User: I have a nanobody design against 7,8-dihydroneopterin aldolase from Aquirufa.

Target: MANYQVSIDDIRIFAFHGLYPEERILGNWYTLDVVVESETQPAFSDDIANTIDYSQIYAICKQLMAEPVDLLETVAEAIAQKIKSELTEEVAVLVQISKENPPMGVSAGRSTVVYRLD

Starting design: EVKLVESGGGLVQPGGSLRLSCAASGGTGPIIDTGWYRQTPGKQRDLVADIVIGDYLVYGDSVKGRFTISRDNTKNTVYLQMNSLKPEDTAVYYCAREEDLGDNLFGPTTLYWGQGTQVTVSS

The predicted pose of the binder on its target:
Amino acid sequence: MANYQVSIDDIRIFAFHGLYPEERILGNWYTLDVVVESETQPAFSDDIANTIDYSQIYAICKQLMAEPVDLLETVAEAIAQKIKSELTEEVAVLVQISKENPPMGVSAGRSTVVYRLD
Amino acid sequence: EVKLVESGGGLVQPGGSLRLSCAASGGTGPIIDTGWYRQTPGKQRDLVADIVIGDYLVYGDSVKGRFTISRDNTKNTVYLQMNSLKPEDTAVYYCAREEDLGDNLFGPTTLYWGQGTQVTVSS
Repeated sequence: MANYQVSIDDIRIFAFHGLYPEERILGNWYTLDVVVESETQPAFSDDIANTIDYSQIYAICKQLMAEPVDLLETVAEAIAQKIKSELTEEVAVLVQISKENPPMGVSAGRSTVVYRLD
Repeated sequence: EVKLVESGGGLVQPGGSLRLSCAASGGTGPIIDTGWYRQTPGKQRDLVADIVIGDYLVYGDSVKGRFTISRDNTKNTVYLQMNSLKPEDTAVYYCAREEDLGDNLFGPTTLYWGQGTQVTVSS
């Protein structure tokens, strides 16, 4: 049985999340990846009404990332829930959020949260 | 290269209104979003309002119902109408524009900033 995934990758948003005052003041770049997965294929045609509106997903991410939270898990869950509530199909939603250059002497990489809502 | 020029800032009394303009020139990529951020000294740069590709509008919670973002595509200009201004709205307002480098809505982008315009609401 085939599953269909539609993803929007490498969404970069500057935001002010975090527990520490420095994070809330200085901000960080975040990279978001959003995956929407359907276990049943909708009737695909060359009809935009049957596809996921990528601009809507980006706008949801921008809106929710604009309000600072302490933990990325909080905003990742909020984004996934908002996306699922706005889609008419029954879908699973995965949201990955990575913080670039975390402040507390972490590795050269990123800290990453992945949230999946089935 | 995109150049963004903000105008319309100034001094205004509480309850007053201002209209900011952001005129853009240059740029050849698809526009992902254009909008406004604000910053006070020692604090984060907050999203104020944004027009996202597909004509979705995004507002920060503290300005909903008071501020309105709009654009004039013939002038390549984005406006911020600010009504019912409060002392807490005092900040430098920056226009920002994100363009897609990869010829689609995803992948690498570039974020351009204007030099900012001061808005002061006297208390």

How does it sit on the target?

Model: It lies along a target helix running from about Y54 to A66. The binder's CDR2 covers target S55, Q56, Y58, A59 and Q63, while binder D33, Y37 and D50 make polar contacts with target K62. CDR3 reaches target I8, W29, Y54 and Y58, and the framework meets target F16, R24 and A66. Numbering is sequential along each chain, not by an antibody scheme. Nothing here is measured; every structure and outcome is a prediction.

User: What does V52M do? This CDR2 valine rests against target Y58 and A59.

Model: The mutant ranks worse, and the starting sequence stays as the working design. No reliable pose emerges, but methionine may be too long for a spot so close to the helix.

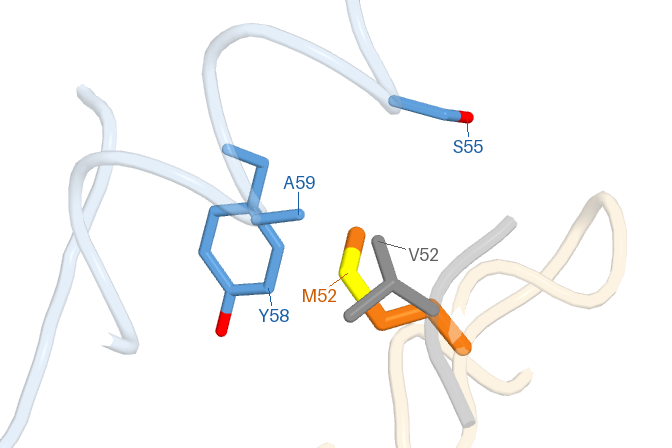
V52M beside target S55, Y58 and A59, with the old side chain gray, the new one orange and target residues blue. The close-ups each come from a single predicted structure, whose polar contacts are dashed; the description keeps to bonds found in a majority of the models.

User: And I53L next door, where the binder's backbone hydrogen-bonds to target S55?

Model: Predicted affinity is about the same, and isoleucine stays. The mutant's placement is uncertain, though a contact made through the backbone could plausibly accept either of these similar side chains.

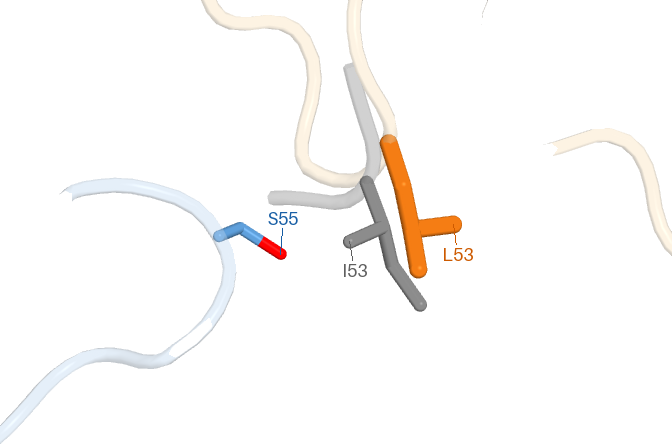
I53L with target S55.

User: What about D50Y/F106I? D50 in CDR2 forms a salt bridge with target K62, and F106 in CDR3 lies against target I8 and Y54.

Model: The pair ranks about level with the working design and is not kept. The tyrosine leans on target K62, which loses its hydrogen bond to binder Y37, and the isoleucine only grazes target I8, D9 and D10. Either the old contacts matter little or the substitutions offset each other.

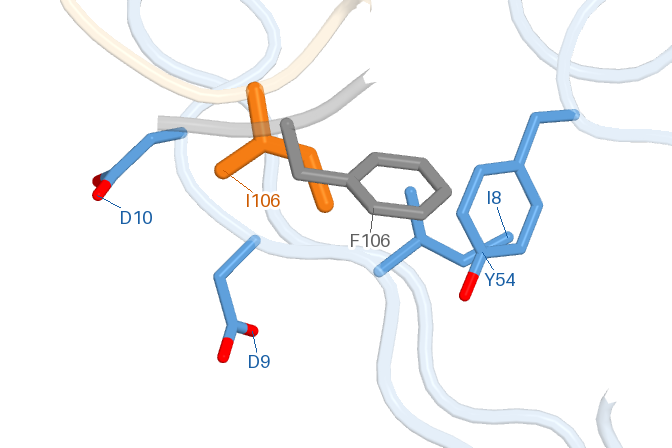
F106I with target I8, D9, D10 and Y54.

User: How does V58I/F106P fare? Binder V58 in CDR2 touches target Q63, and F106 again starts against target I8 and Y54.

Model: Predicted affinity increases, and both substitutions enter the working design. Binder I58 spans target A59, K62 and Q63, while the proline just brushes target D10. Isoleucine's extra carbon may fill space along the helix, although this mutant alone cannot divide the credit.

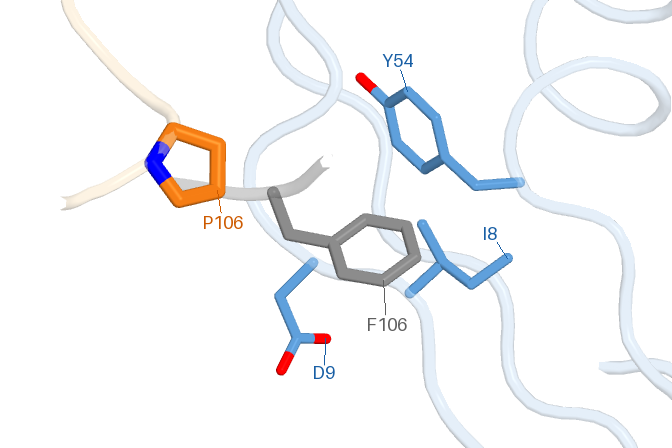
F106P with target I8, D9 and Y54.

User: With binder I58 now against target A59, K62 and Q63, what does I58F do?

Model: It ranks far worse, so I58 stays. The complex cannot be modelled with confidence. A site that accepts valine and isoleucine probably lacks room for a rigid aromatic ring.

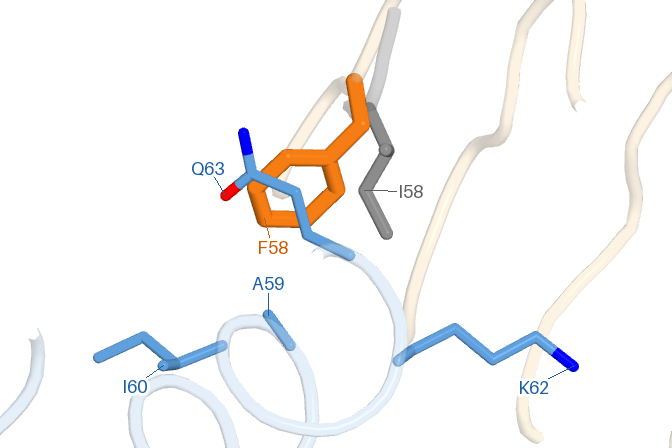
I58F with target A59, I60, K62 and Q63.

User: D33 in CDR1 has a hydrogen bond to target Y58 and a salt bridge to target K62. What happens with D33G?

Model: It is predicted to be harmless, though it is not adopted. Glycine makes no lasting contact. Binder I53 trades its backbone hydrogen bond for packing against target Y54 and S55, and binder Y59 gains a backbone hydrogen bond with target Q63. These adjustments may make up for the loss.

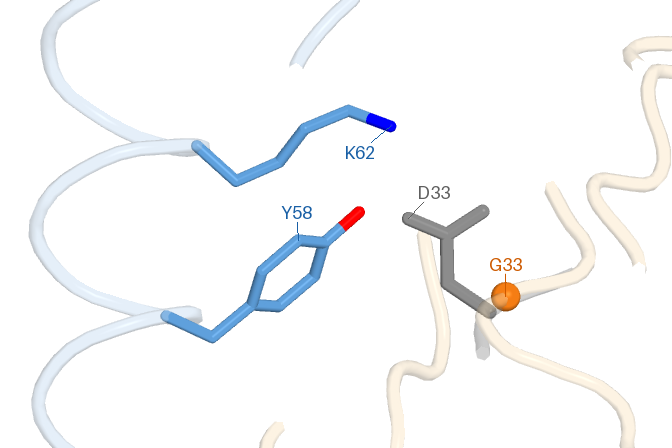
D33G with target Y58 and K62.

User: What about E98T? This CDR3 glutamate lies against target W29 and hydrogen-bonds to target Y58.

Model: The mutant ranks better and becomes the working design. Threonine makes only glancing contact with target K62, so the contacts do not explain the gain. Perhaps partly burying the glutamate's charge costs more than its hydrogen bond returns.

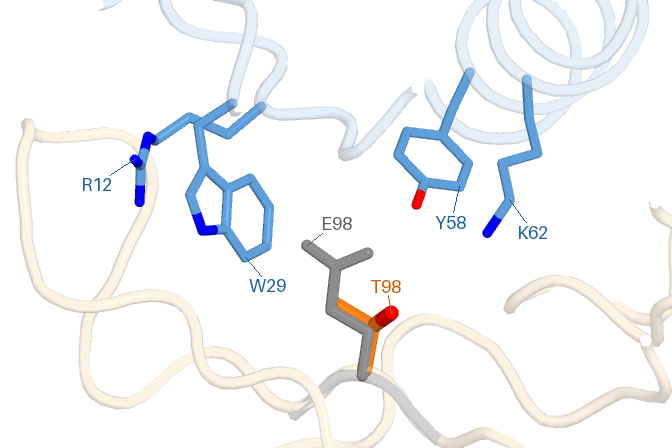
E98T with target R12, W29, Y58 and K62.

User: And L111R, at the CDR3 leucine that sits on target F14 and W29?

Model: Predicted affinity decreases sharply, and leucine is retained. There is no dependable pose to inspect. Those aromatic strand residues offer a hydrophobic surface, which probably suits leucine much more than a long, charged arginine.

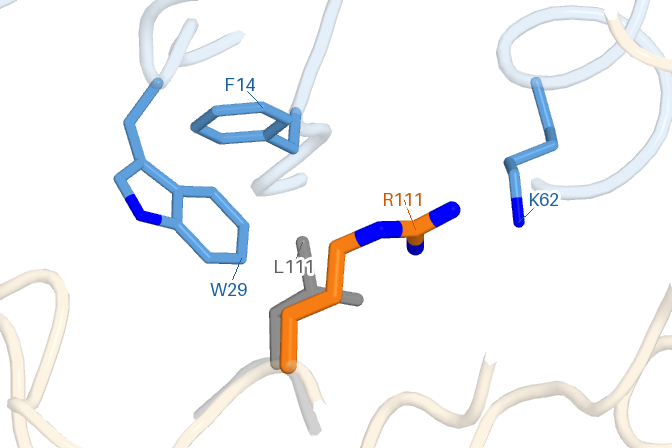
L111R with target F14, W29 and K62.

User: Binder V52 still contacts target Y58 and A59. How does V52T do?

Model: It is predicted to be helpful and is carried forward. Threonine sits against target Y58 and K62. Binder Y37 regains its hydrogen bond to target K62, and binder I53 packs against target S55 and Y58 in place of its backbone hydrogen bond. Meanwhile, binder D50 loses its salt bridge and binder I58 leaves target A59. Unlike methionine, threonine keeps valine's compact branched shape, and its hydroxyl may suit the polar neighbours, but the gain could also come from the surrounding rearrangement.

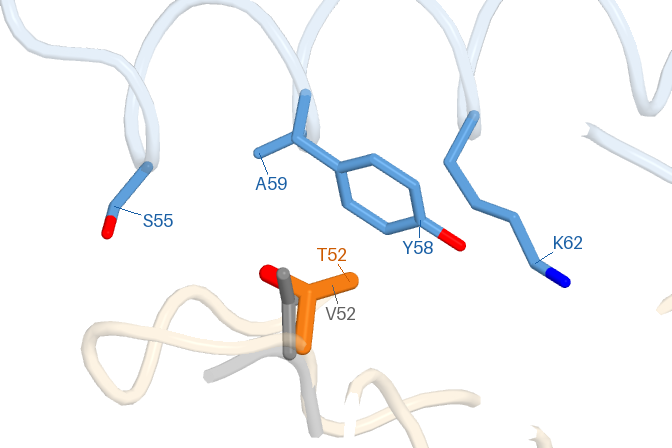
V52T with target S55, Y58, A59 and K62.

User: What does I53N/L111M do? Binder I53 now lies on target S55 and Y58, and binder L111 on target F14 and W29.

Model: This mutant ranks far worse and is dropped. Methionine keeps both aromatic partners, whereas asparagine finds no stable contact; binder I58 also returns to target A59. Lost hydrophobic packing at binder position 53 looks the likelier cause, but neither substitution is tested alone.

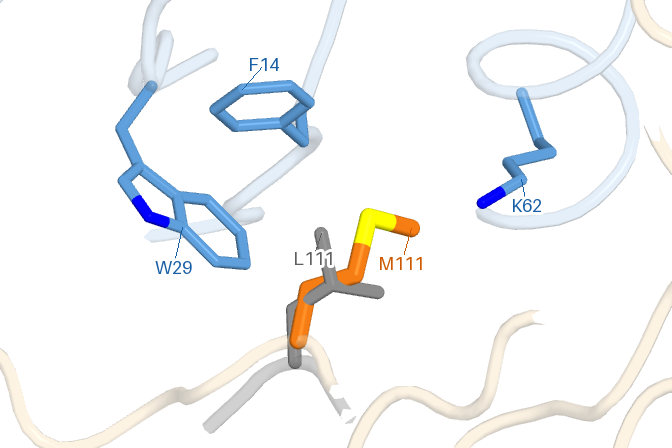
L111M with target F14, W29 and K62.

User: What about the reversion P106F? The proline only skims target D9 and D10.

Model: The ranking hardly moves, so proline stays. Phenylalanine settles against target I8, D10 and I11 with no evident benefit. This suggests that V58I supplies the gain in V58I/F106P, although the background now differs.

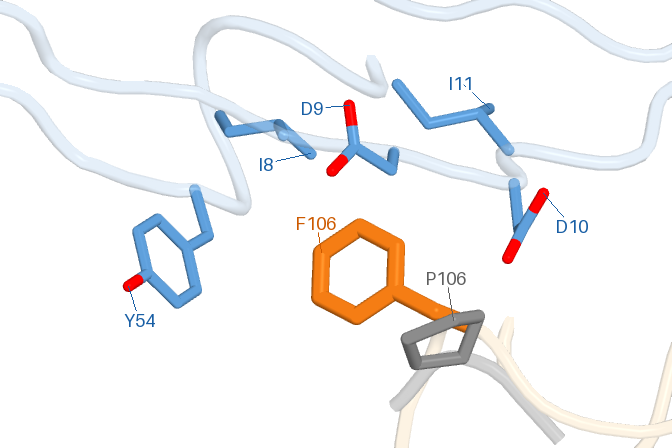
P106F with target I8, D9, D10, I11 and Y54.

User: And T110E, at a CDR3 threonine with no consistent target contact?

Model: Predicted affinity is essentially unchanged, and T110 stays. The glutamate just reaches target W29, and binder I53 adds contact with target Y54. The new charge probably remains mostly in water.

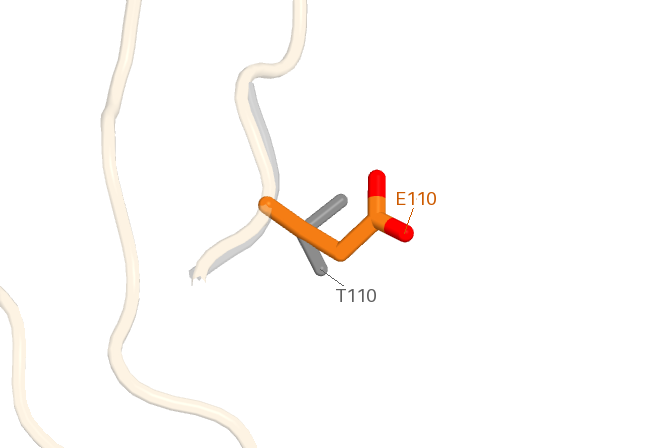
T110E, with no target residue near enough to draw.

User: How about D33I/L111F? Binder D33 packs against and hydrogen-bonds to target Y58 and pairs with target K62, while binder L111 covers target F14 and W29.

Model: Together they are predicted to be very harmful, and neither is kept. No trustworthy pose shows why. Since glycine is tolerated at binder position 33, losing the aspartate's bonds seems an insufficient explanation. Isoleucine there, phenylalanine at 111, or both may crowd the interface.

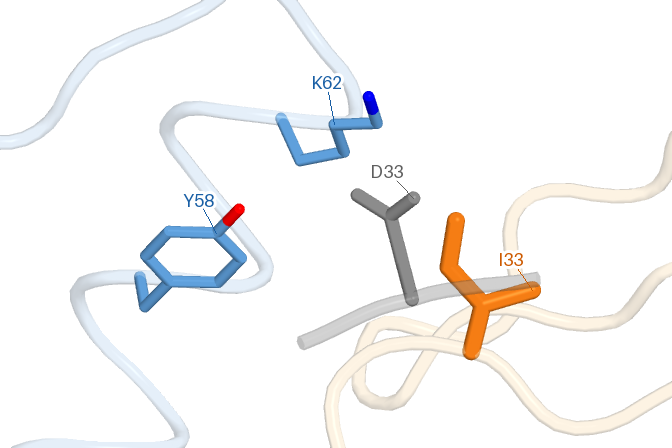
D33I with target Y58 and K62.

User: What does D100S do? This CDR3 aspartate has no regular partner on the target.

Model: It ranks about the same and is not carried forward. Serine has no regular partner either, which likely explains the indifference. Binder I53 gains contact with target Y54, and binder P106 with target I8 and D9, to no apparent advantage.

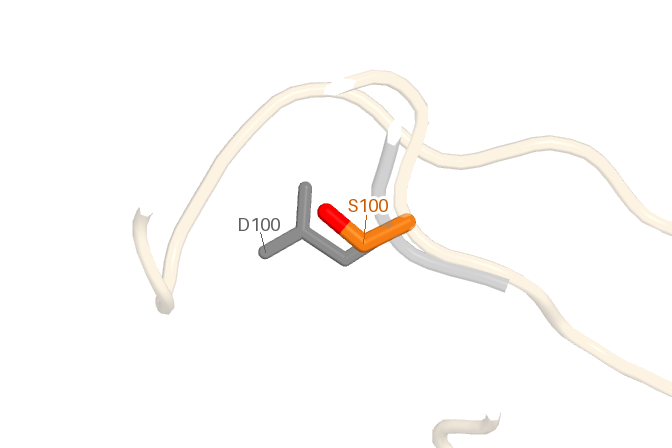
D100S, with no target residue close enough to show.

User: Binder Y56 in CDR2 lies across target S55, Q56 and A59. What happens with Y56E?

Model: Predicted affinity decreases, so tyrosine stays. Glutamate touches target S55 and A59 but misses Q56, and binder I53 comes away from target S55 and Y58. Binder I58 gains target A59, and binder Y59 a backbone hydrogen bond with target Q63, but these apparently cannot replace the broad ring and its neighbour's packing.

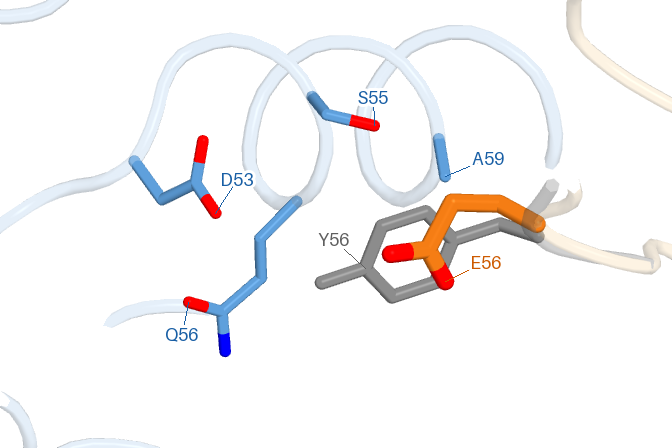
Y56E with target D53, S55, Q56 and A59.

User: And Y56T, starting from the same tyrosine contacts?

Model: That mutant ranks far worse and is set aside. Threonine reaches only target A59. Binder I58 again picks up target A59, and binder I53 again loses its packing. The short side chain probably leaves too much of the helix uncovered.

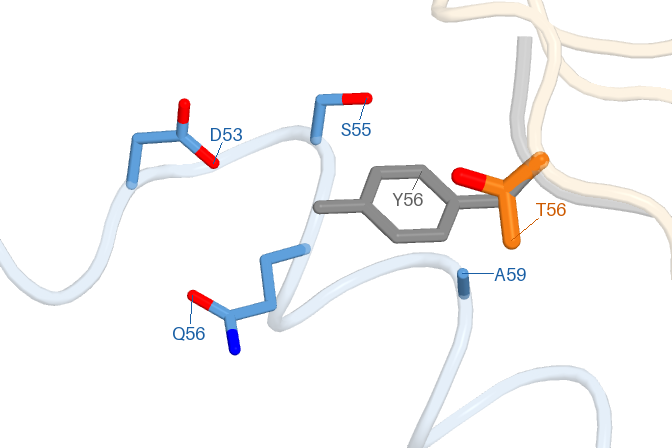
Y56T with target D53, S55, Q56 and A59.

User: What about Y56K, replacing that ring over target S55, Q56 and A59 with lysine?

Model: Predicted affinity decreases greatly, and the working design is unchanged. Lysine touches target S55 and A59, but the pose shifts and binder D33 stops packing against target Y58. With acidic, small polar and basic replacements all ranking worse, the tyrosine's broad shape seems to matter more than charge.

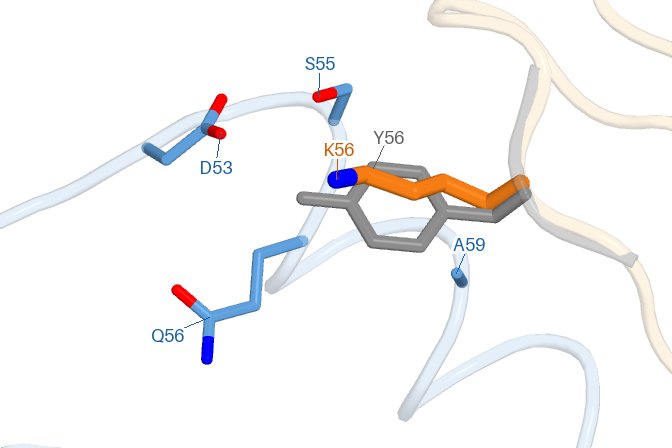
Y56K with target D53, S55, Q56 and A59.

User: Where does that leave the design?

Model: The best overall is V52T/V58I/E98T/F106P. It ranks far better than the start, and its interface is predicted with moderate confidence.

Final design: EVKLVESGGGLVQPGGSLRLSCAASGGTGPIIDTGWYRQTPGKQRDLVADITIGDYLIYGDSVKGRFTISRDNTKNTVYLQMNSLKPEDTAVYYCARTEDLGDNLPGPTTLYWGQGTQVTVSS

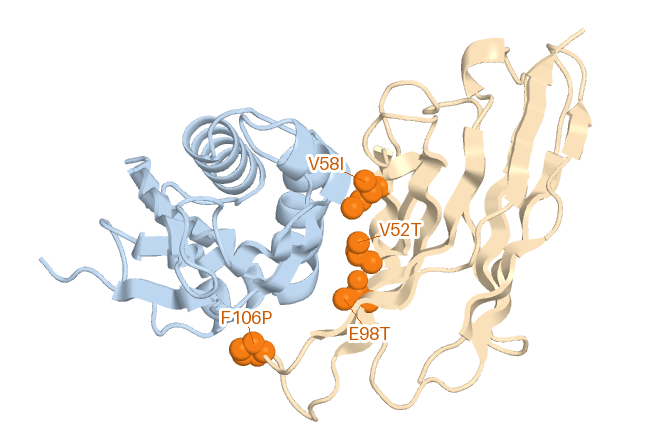
The whole final complex, with the target pale blue, the binder pale orange and side chains that differ from the start as orange spheres.

User: What does this target want from a binder?

Model: The predictions favor closely fitted packing on two surfaces. One is the target helix from S55 to Q63, covered by CDR2. There the binder does best with a compact threonine at 52, an aliphatic residue such as isoleucine at 53, tyrosine at 56 and isoleucine at 58. The other is the aromatic patch of target F14 and W29, which suits leucine at binder position 111. Beside it, binder T109 rests on target R12 and W29 and makes a backbone hydrogen bond with R12, though no mutant tests its role.

Charged contacts seem less important. Threonine is favored over glutamate at binder position 98, and the salt bridges from binder D33 and D50 to target K62 can each be lost without a net predicted penalty. Binder positions 100, 106 and 110 tolerate the substitutions tried.

On the binder, the predictions argue against a long methionine at 52, an aromatic ring at 58, arginine at 111, and trading the tyrosine at 56 for a small or charged side chain. They also disfavor I53N/L111M and D33I/L111F, each judged only as a pair.